Researcher: A phenylalanine flanked by glycines sits in a loop of this target, an SMI1/KNR4 family protein from Flavobacteriaceae. The binder is a nanobody.

The target sequence: MPFPLEEKYITETESELNVKFPSEFKNRMIKSNGGELLISGKFEFELYPFFDKSDRKRISRTCNHIGLETKNAREWNGFPENGIAIGADGFGNQLILTHNGNGNLTDELYFTESRDTTSGKNS

The starting nanobody: DVQLVESGGGLVQPGGSLRLSCAASGFVSILRKDGWFRQAPGKEREFIGAIHIRTGSTYYEVSEKGRFTISRDNSKNTLYLQMNSLRPEDTAVYYCAAARGIRDIYDFQYWGQGTLVTVSS

The two are predicted to dock like this:
Amino acid sequence: MPFPLEEKYITETESELNVKFPSEFKNRMIKSNGGELLISGKFEFELYPFFDKSDRKRISRTCNHIGLETKNAREWNGFPENGIAIGADGFGNQLILTHNGNGNLTDELYFTESRDTTSGKNS
Amino acid sequence: DVQLVESGGGLVQPGGSLRLSCAASGFVSILRKDGWFRQAPGKEREFIGAIHIRTGSTYYEVSEKGRFTISRDNSKNTLYLQMNSLRPEDTAVYYCAAARGIRDIYDFQYWGQGTLVTVSS
Repeated sequence: MPFPLEEKYITETESELNVKFPSEFKNRMIKSNGGELLISGKFEFELYPFFDKSDRKRISRTCNHIGLETKNAREWNGFPENGIAIGADGFGNQLILTHNGNGNLTDELYFTESRDTTSGKNS
Repeated sequence: DVQLVESGGGLVQPGGSLRLSCAASGFVSILRKDGWFRQAPGKEREFIGAIHIRTGSTYYEVSEKGRFTISRDNSKNTLYLQMNSLRPEDTAVYYCAAARGIRDIYDFQYWGQGTLVTVSS
């Protein structure tokens, strides 16, 4: 169950990643730092939280944060250079926001498949 | 707390079919993902696949050419594994599992006791 988030911790992640998150995404995360996102009634992702340093409990609960997960994802072939990983579905897919080189992330959502998938669901 | 109870295991002939059930009880509202595992004698436990509880989306680690199908009846909090065209190498203890989150494909916190499936003439 995610906690509310102070905006300054979003700003810290924006500085570390040199991006700006869309206002609607920020507003959602301020109210609930993480949680589940259901897309088109068919695809469910669990959002990574922003790293919240406000106390020990928040630090522990947000250790697998957007910043860390994006840095890890960038080590894999096929992850977009201008991408920010914001969630995962546990089936090898990540949910990604992107920008056009200017650092301003758009609301457009992308799915990227994990490179370690050795079996997958049938189409 | 959450309890999982498997049923439906037994002796079946090669080529036969069997449906396993796994009933969840307790604080089931925290569950987001169910999964099936099996462990054959002398082997490591093997992930079969998983289902997202909210959407019904499925994932299968082991391809059995469509022989195994995972489904869930959310009104009964019951997970199913339909196994068709069974072979002797499918002989194993089958375990259901449940998780509070979906991000980690192999991360399950709640486990059933297991049910034995024997495929033999």

How do they meet?

Modeller: Every structure and binding effect here is a prediction, and nothing is measured. Numbering is sequential along each chain, with no antibody scheme. That phenylalanine is the target's F91, and the binder's A50, H52, Y59 and I105 gather around it. The binder's R32, R54 and R103 form salt bridges with the target's strand residues E36, E44 and E46, respectively. Each step is compared with the parent, the best design so far.

Researcher: What does I105->Q do in CDR3?

Modeller: Predicted binding is improved, and this becomes the parent. Isoleucine lies against the target's G90 and F91, while glutamine keeps only G90. The contacts don't explain the gain, though a polar side chain may suit a partly exposed position.

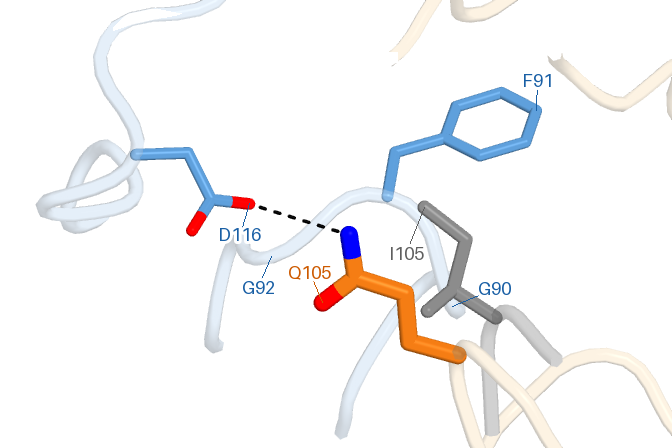
I105->Q near the target's G90, F91 and G92, with the old side chain gray, the new one orange and target residues blue. Here and below, any dashes link polar atoms that lie close in one sampled model; only those that persist from model to model count as bonds in the text.

Researcher: And I102->L, in the same loop?

Modeller: Predicted affinity rises, so leucine is carried forward. Both residues make backbone hydrogen bonds to the target's E46 and G90, but the packing moves from E44, F45 and E46 to E44 and D89. The binder's K33 and Q105 gain hydrogen bonds to the backbone of the F91 loop, while its R103 loses some contacts. Leucine branches farther from the backbone, which may let CDR3 settle better.

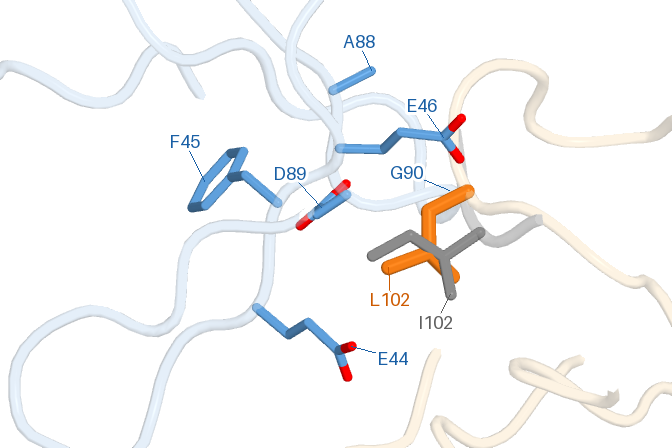
I102->L among the target's E44, F45, E46, D89 and G90.

Researcher: What about A50->E in CDR2?

Modeller: It is a far poorer predicted binder, and the parent stays. Alanine rests against the target's F91, whereas the glutamate variant cannot be placed reliably. A longer, charged side chain probably fits badly beside that nonpolar ring.

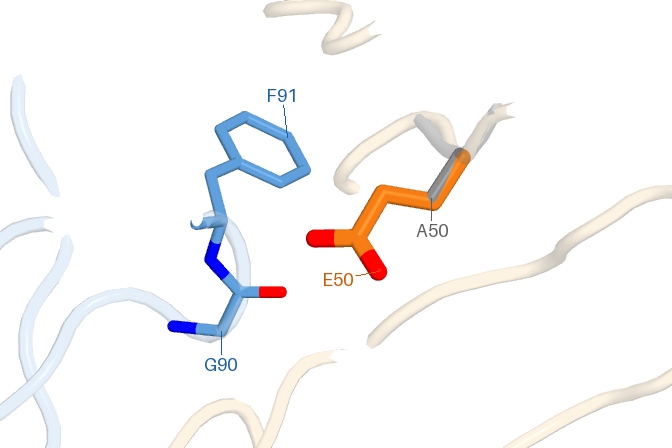
A50->E laid onto the parent's pose, beside the target's G90 and F91.

Researcher: How does S57->F, also in CDR2, fare?

Modeller: The modelled interaction gets much weaker, so serine remains. It only grazes the target's K42 and F91, and phenylalanine leaves the complex without a dependable arrangement. There may be too little room for a ring.

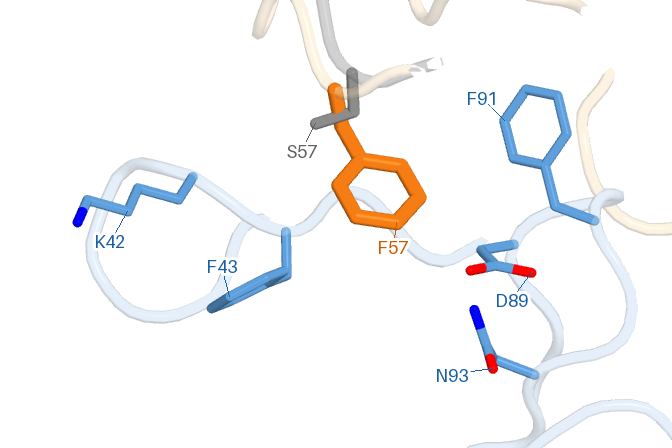
S57->F near the target's K42, D89 and F91.

Researcher: Back in CDR3, what comes of Q105->Y?

Modeller: Predicted binding is sharply reduced, and glutamine stays. In the parent it touches the target's G90 and F91 and hydrogen-bonds to R115 and the F91 backbone. With tyrosine, the binding geometry is uncertain. Since both isoleucine and glutamine fit here, the bulky, rigid ring is a plausible cause.

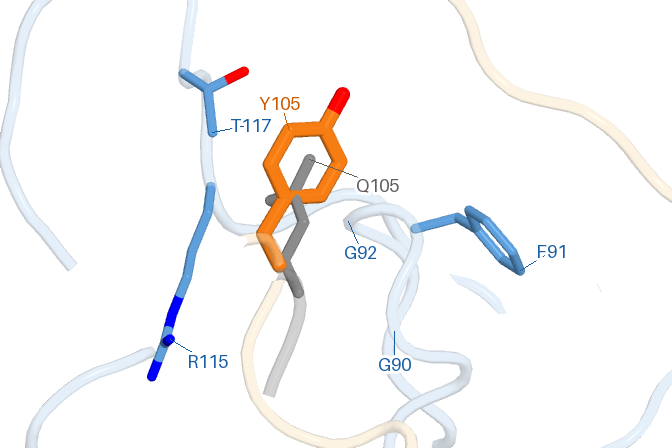
Q105->Y with the target's G90, F91 and R115.

Researcher: And next door, Y106->R?

Modeller: Predicted affinity falls, so the replacement is dropped. Tyrosine has no lasting target contact in this parent, and arginine merely brushes the target's D116, T117 and T118. Those contacts leave the loss unexplained.

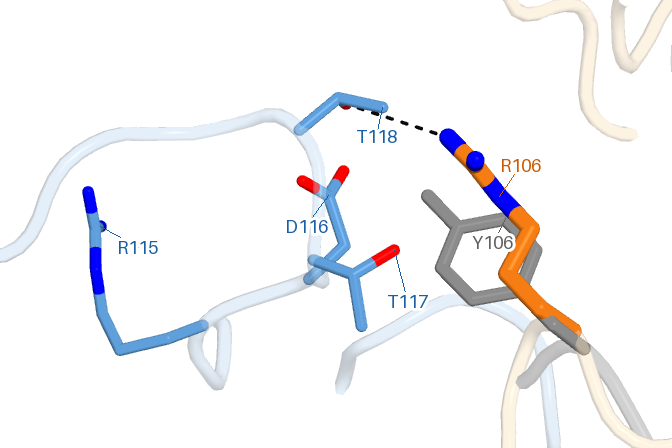
Y106->R beside the target's D116, T117 and T118.

Researcher: What happens with D104->R in CDR3?

Modeller: The modelled interaction gets stronger, giving a new parent. Aspartate hardly reaches the target's G90, while arginine hydrogen-bonds to N64 and forms a salt bridge with E69 on a helix. The binder's R103 also regains a hydrogen bond to the target's L47 backbone and meets P49. Exchanging a negative charge for a long hydrogen-bond donor probably suits this acidic surface.

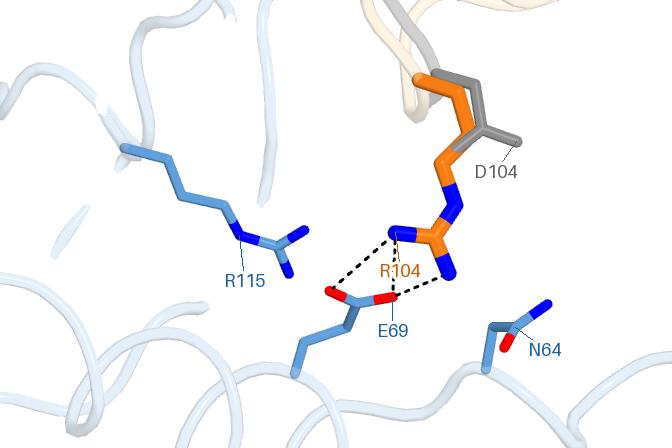
D104->R with the target's N64, E69 and R115.

Researcher: What about H52->K + R103->Y, spanning CDR2 and CDR3?

Modeller: The pair is predicted to be advantageous, and both are kept. Lysine retains histidine's contacts with the target's E44, D89 and F91, adding a hydrogen bond to the E44 backbone. Tyrosine gives up arginine's salt bridge with the target's E46 but lies across E46, L47, Y48 and N64, still bonding to the L47 backbone. The binder's R54 switches its salt bridge from E44 to E36. Neither replacement can be credited alone.

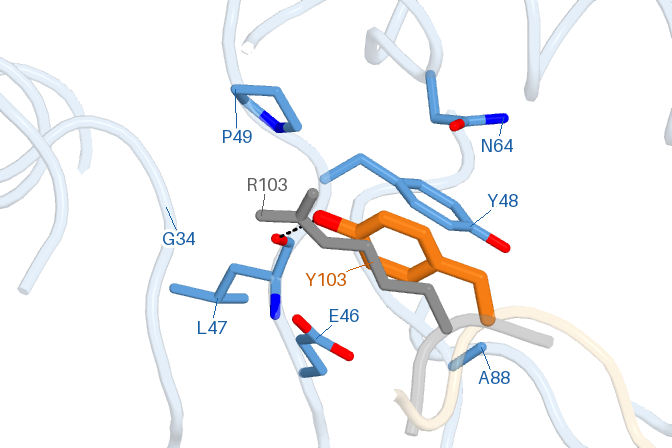
R103->Y among the target's E46, L47, Y48 and N64.

Researcher: And I51->L + Y103->R, in those same loops?

Modeller: This is a poorer predicted binder, so the parent stands. Either residue at 51 only skims the target's F91. Arginine restores the salt bridge with the target's E46 but loses tyrosine's packing against L47 and N64, and the binder's K33 slips off F91. That suggests the ring is worth more than the charge, although position 51 could contribute.

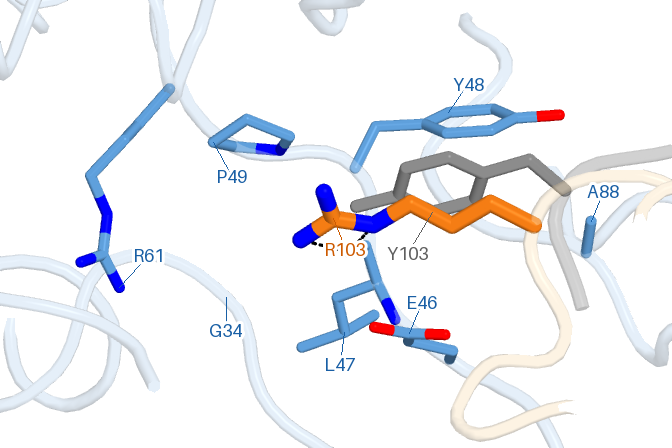
Y103->R near the target's E46, L47, Y48 and P49.

Researcher: What does L102->I + Y103->A do in CDR3?

Modeller: Predicted affinity falls steeply, and neither is kept. Isoleucine preserves the backbone hydrogen bonds but leans toward the target's F45, away from D89. Alanine reaches only E46, giving up L47, Y48 and N64. The binder shifts, and its K33 and Q105 lose their packing against the target's F91. This step cannot separate the two effects.

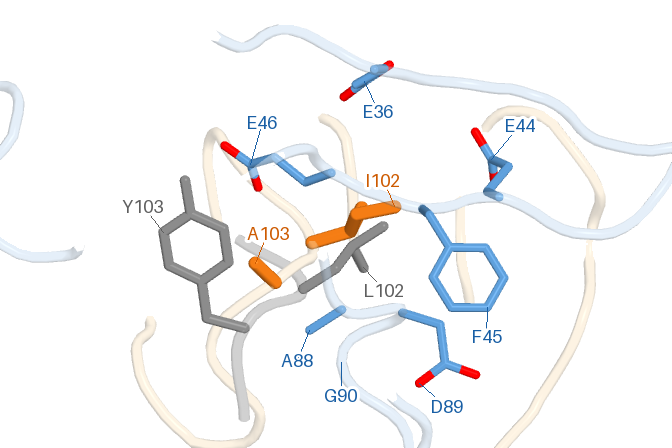
L102->I + Y103->A with the target's E44, F45, E46, D89 and G90.

Researcher: How about the adjacent G101->S?

Modeller: Predicted binding is essentially unchanged, and the parent keeps glycine. Both residues make only glancing contact with the target's E46. The binder's K52 and Y103 lose a little packing, at no evident cost.

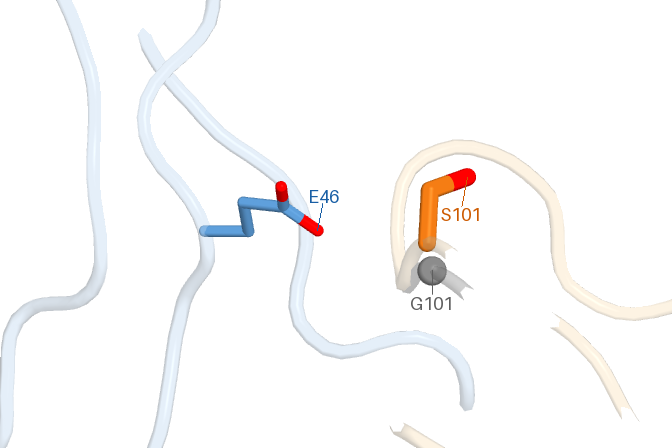
G101->S beside the target's E46.

Researcher: What follows from Y59->W + L102->R, in CDR2 and CDR3?

Modeller: Together they are predicted to be severely damaging, and both are discarded. In the parent, Y59 rests on the target's F91, while L102 sits among E44, E46, D89 and G90. The variant has no trustworthy placement. Tryptophan might crowd F91, or arginine might not fit leucine's space despite the nearby acids.

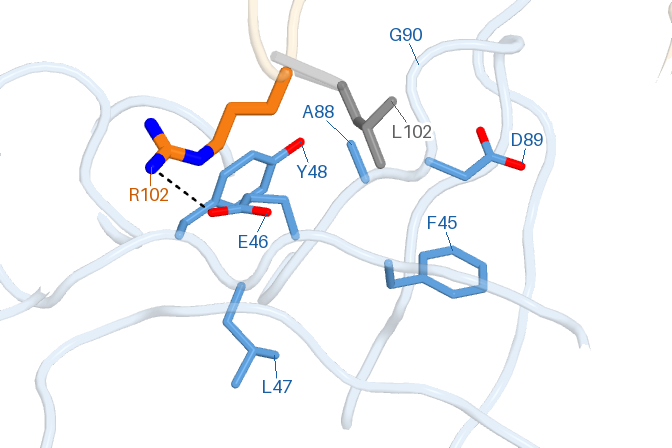
L102->R near the target's F45, E46, D89 and G90.

Researcher: And K52->Y in CDR2?

Modeller: The modelled interaction gets far weaker, so lysine stays. It hydrogen-bonds to the backbone of the target's E44 and D89 and lies along F91. With tyrosine, no convincing complex emerges. Histidine's smaller ring fits here in earlier designs, so tyrosine may be too large or present its polar group poorly.

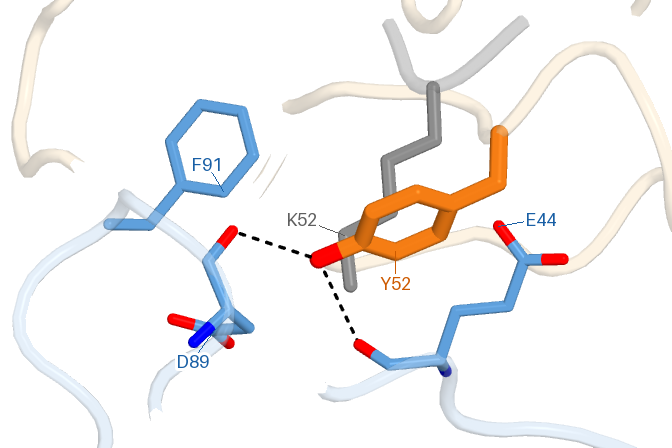
K52->Y with the target's E44, D89 and F91.

Researcher: What about R104->Y in CDR3?

Modeller: It is predicted to be tolerated, with no clear gain, so arginine remains. Tyrosine trades the salt bridge with the target's E69 for hydrogen bonds and packing with both N64 and E69. Reaching that patch, which aspartate does not, seems to matter more than carrying a positive charge.

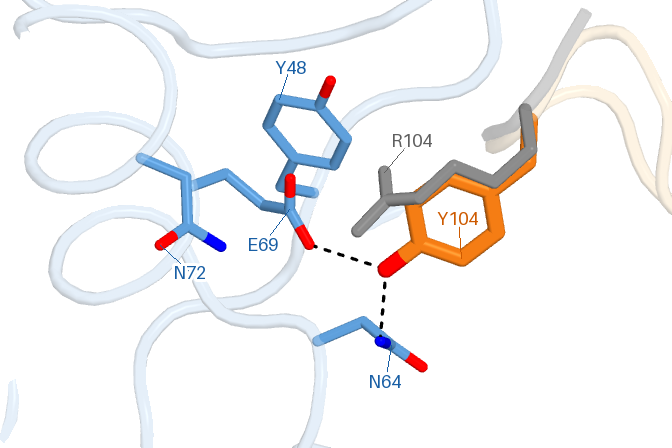
R104->Y beside the target's N64, E69 and N72.

Researcher: How does its neighbor respond to Y103->D?

Modeller: Predicted binding is greatly reduced, and tyrosine is retained. Aspartate hydrogen-bonds to the target's N64 but loses the ring's broad packing and the bond to the L47 backbone. It also brings a negative charge close to the target's E46. Repulsion and lost surface probably both contribute.

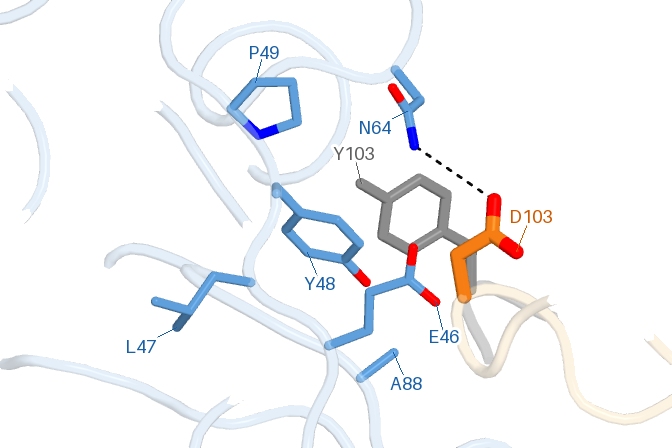
Y103->D among the target's E46, L47, Y48 and N64.

Researcher: What does K52->L do in CDR2?

Modeller: Predicted affinity falls, leaving the parent in place. Leucine still touches the target's F91 but loses E44 and D89, and its side chain cannot donate hydrogen bonds. The binder's S57 gains contact with F91 as its K33 loses it, and its R104 comes near the target's like-charged R115. Nonpolar contact alone appears insufficient at 52.

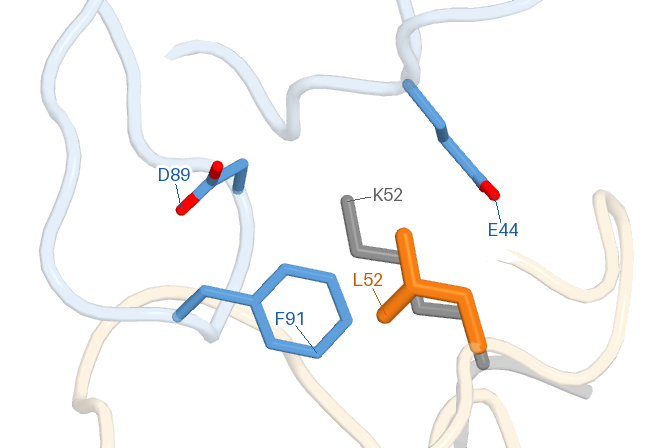
K52->L near the target's E44, D89 and F91.

Researcher: And L102->I by itself in CDR3?

Modeller: It is a much poorer predicted binder, so leucine stays. Leucine spans the target's E44, E46, D89 and G90, while the isoleucine variant finds no reliable position. This replacement is therefore damaging in the model even without Y103->A. Yet the starting design accommodates isoleucine, so the later interface may depend more on leucine's exact shape.

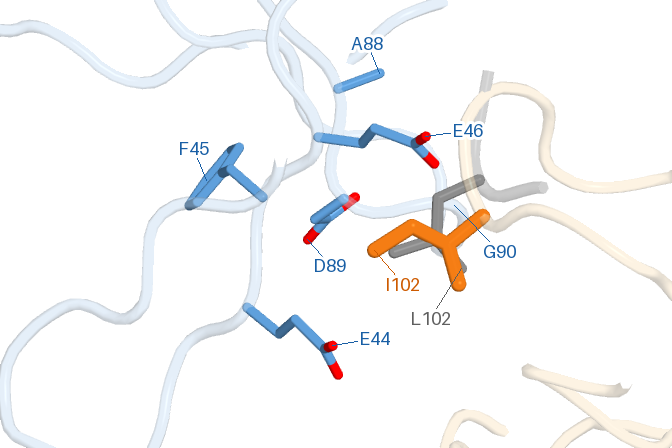
L102->I with the target's E44, F45, E46, D89 and G90.

Researcher: Which design comes out best overall?

Modeller: The one carrying H52->K + I102->L + R103->Y + D104->R + I105->Q. It is a far better predicted binder than the start, and its interface is modelled with confidence.

Its sequence: DVQLVESGGGLVQPGGSLRLSCAASGFVSILRKDGWFRQAPGKEREFIGAIKIRTGSTYYEVSEKGRFTISRDNSKNTLYLQMNSLRPEDTAVYYCAAARGLYRQYDFQYWGQGTLVTVSS

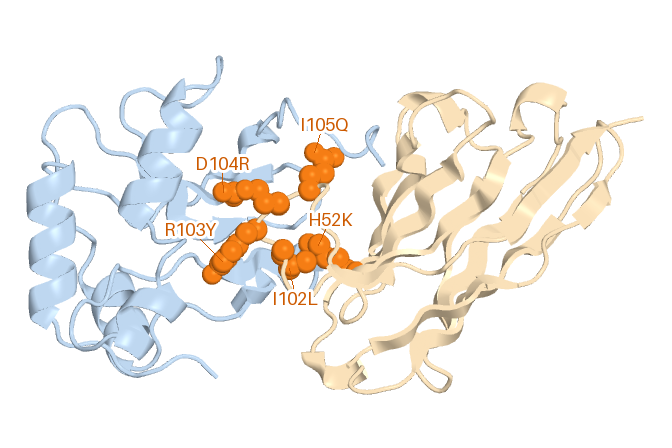
The whole final complex, with the target pale blue, the binder pale orange and the side chains that differ from the start as orange spheres.

Researcher: So what does this target want from a binder?

Modeller: The predictions favor a binder that spans the target's E44 to L47 strand and its D89 to G92 loop, hydrogen-bonding to the backbone of both. Binder positions 52, 102 and 103 carry that core. At 52 they favor lysine, a slender donor that also lies against F91. At 102 they favor leucine, and at 103 tyrosine, whose ring covers E46, L47, Y48 and N64.

Around the core, the binder's 104 does well with arginine or tyrosine reaching the target's E69, and 105 with glutamine bonding to the F91 backbone. The binder's R32 and R54 pair with the target's E36, and its K33 and Y59 flank F91, though no step isolates their contributions.

The predictions argue against acidic side chains at binder positions 50, 103 and 104, and against phenylalanine at 57 or tyrosine at 52 or 105, all close to the target's F91. They also disfavor losing the donor at 52, placing arginine at 106, and exchanging leucine at 102 even for its isomer, isoleucine.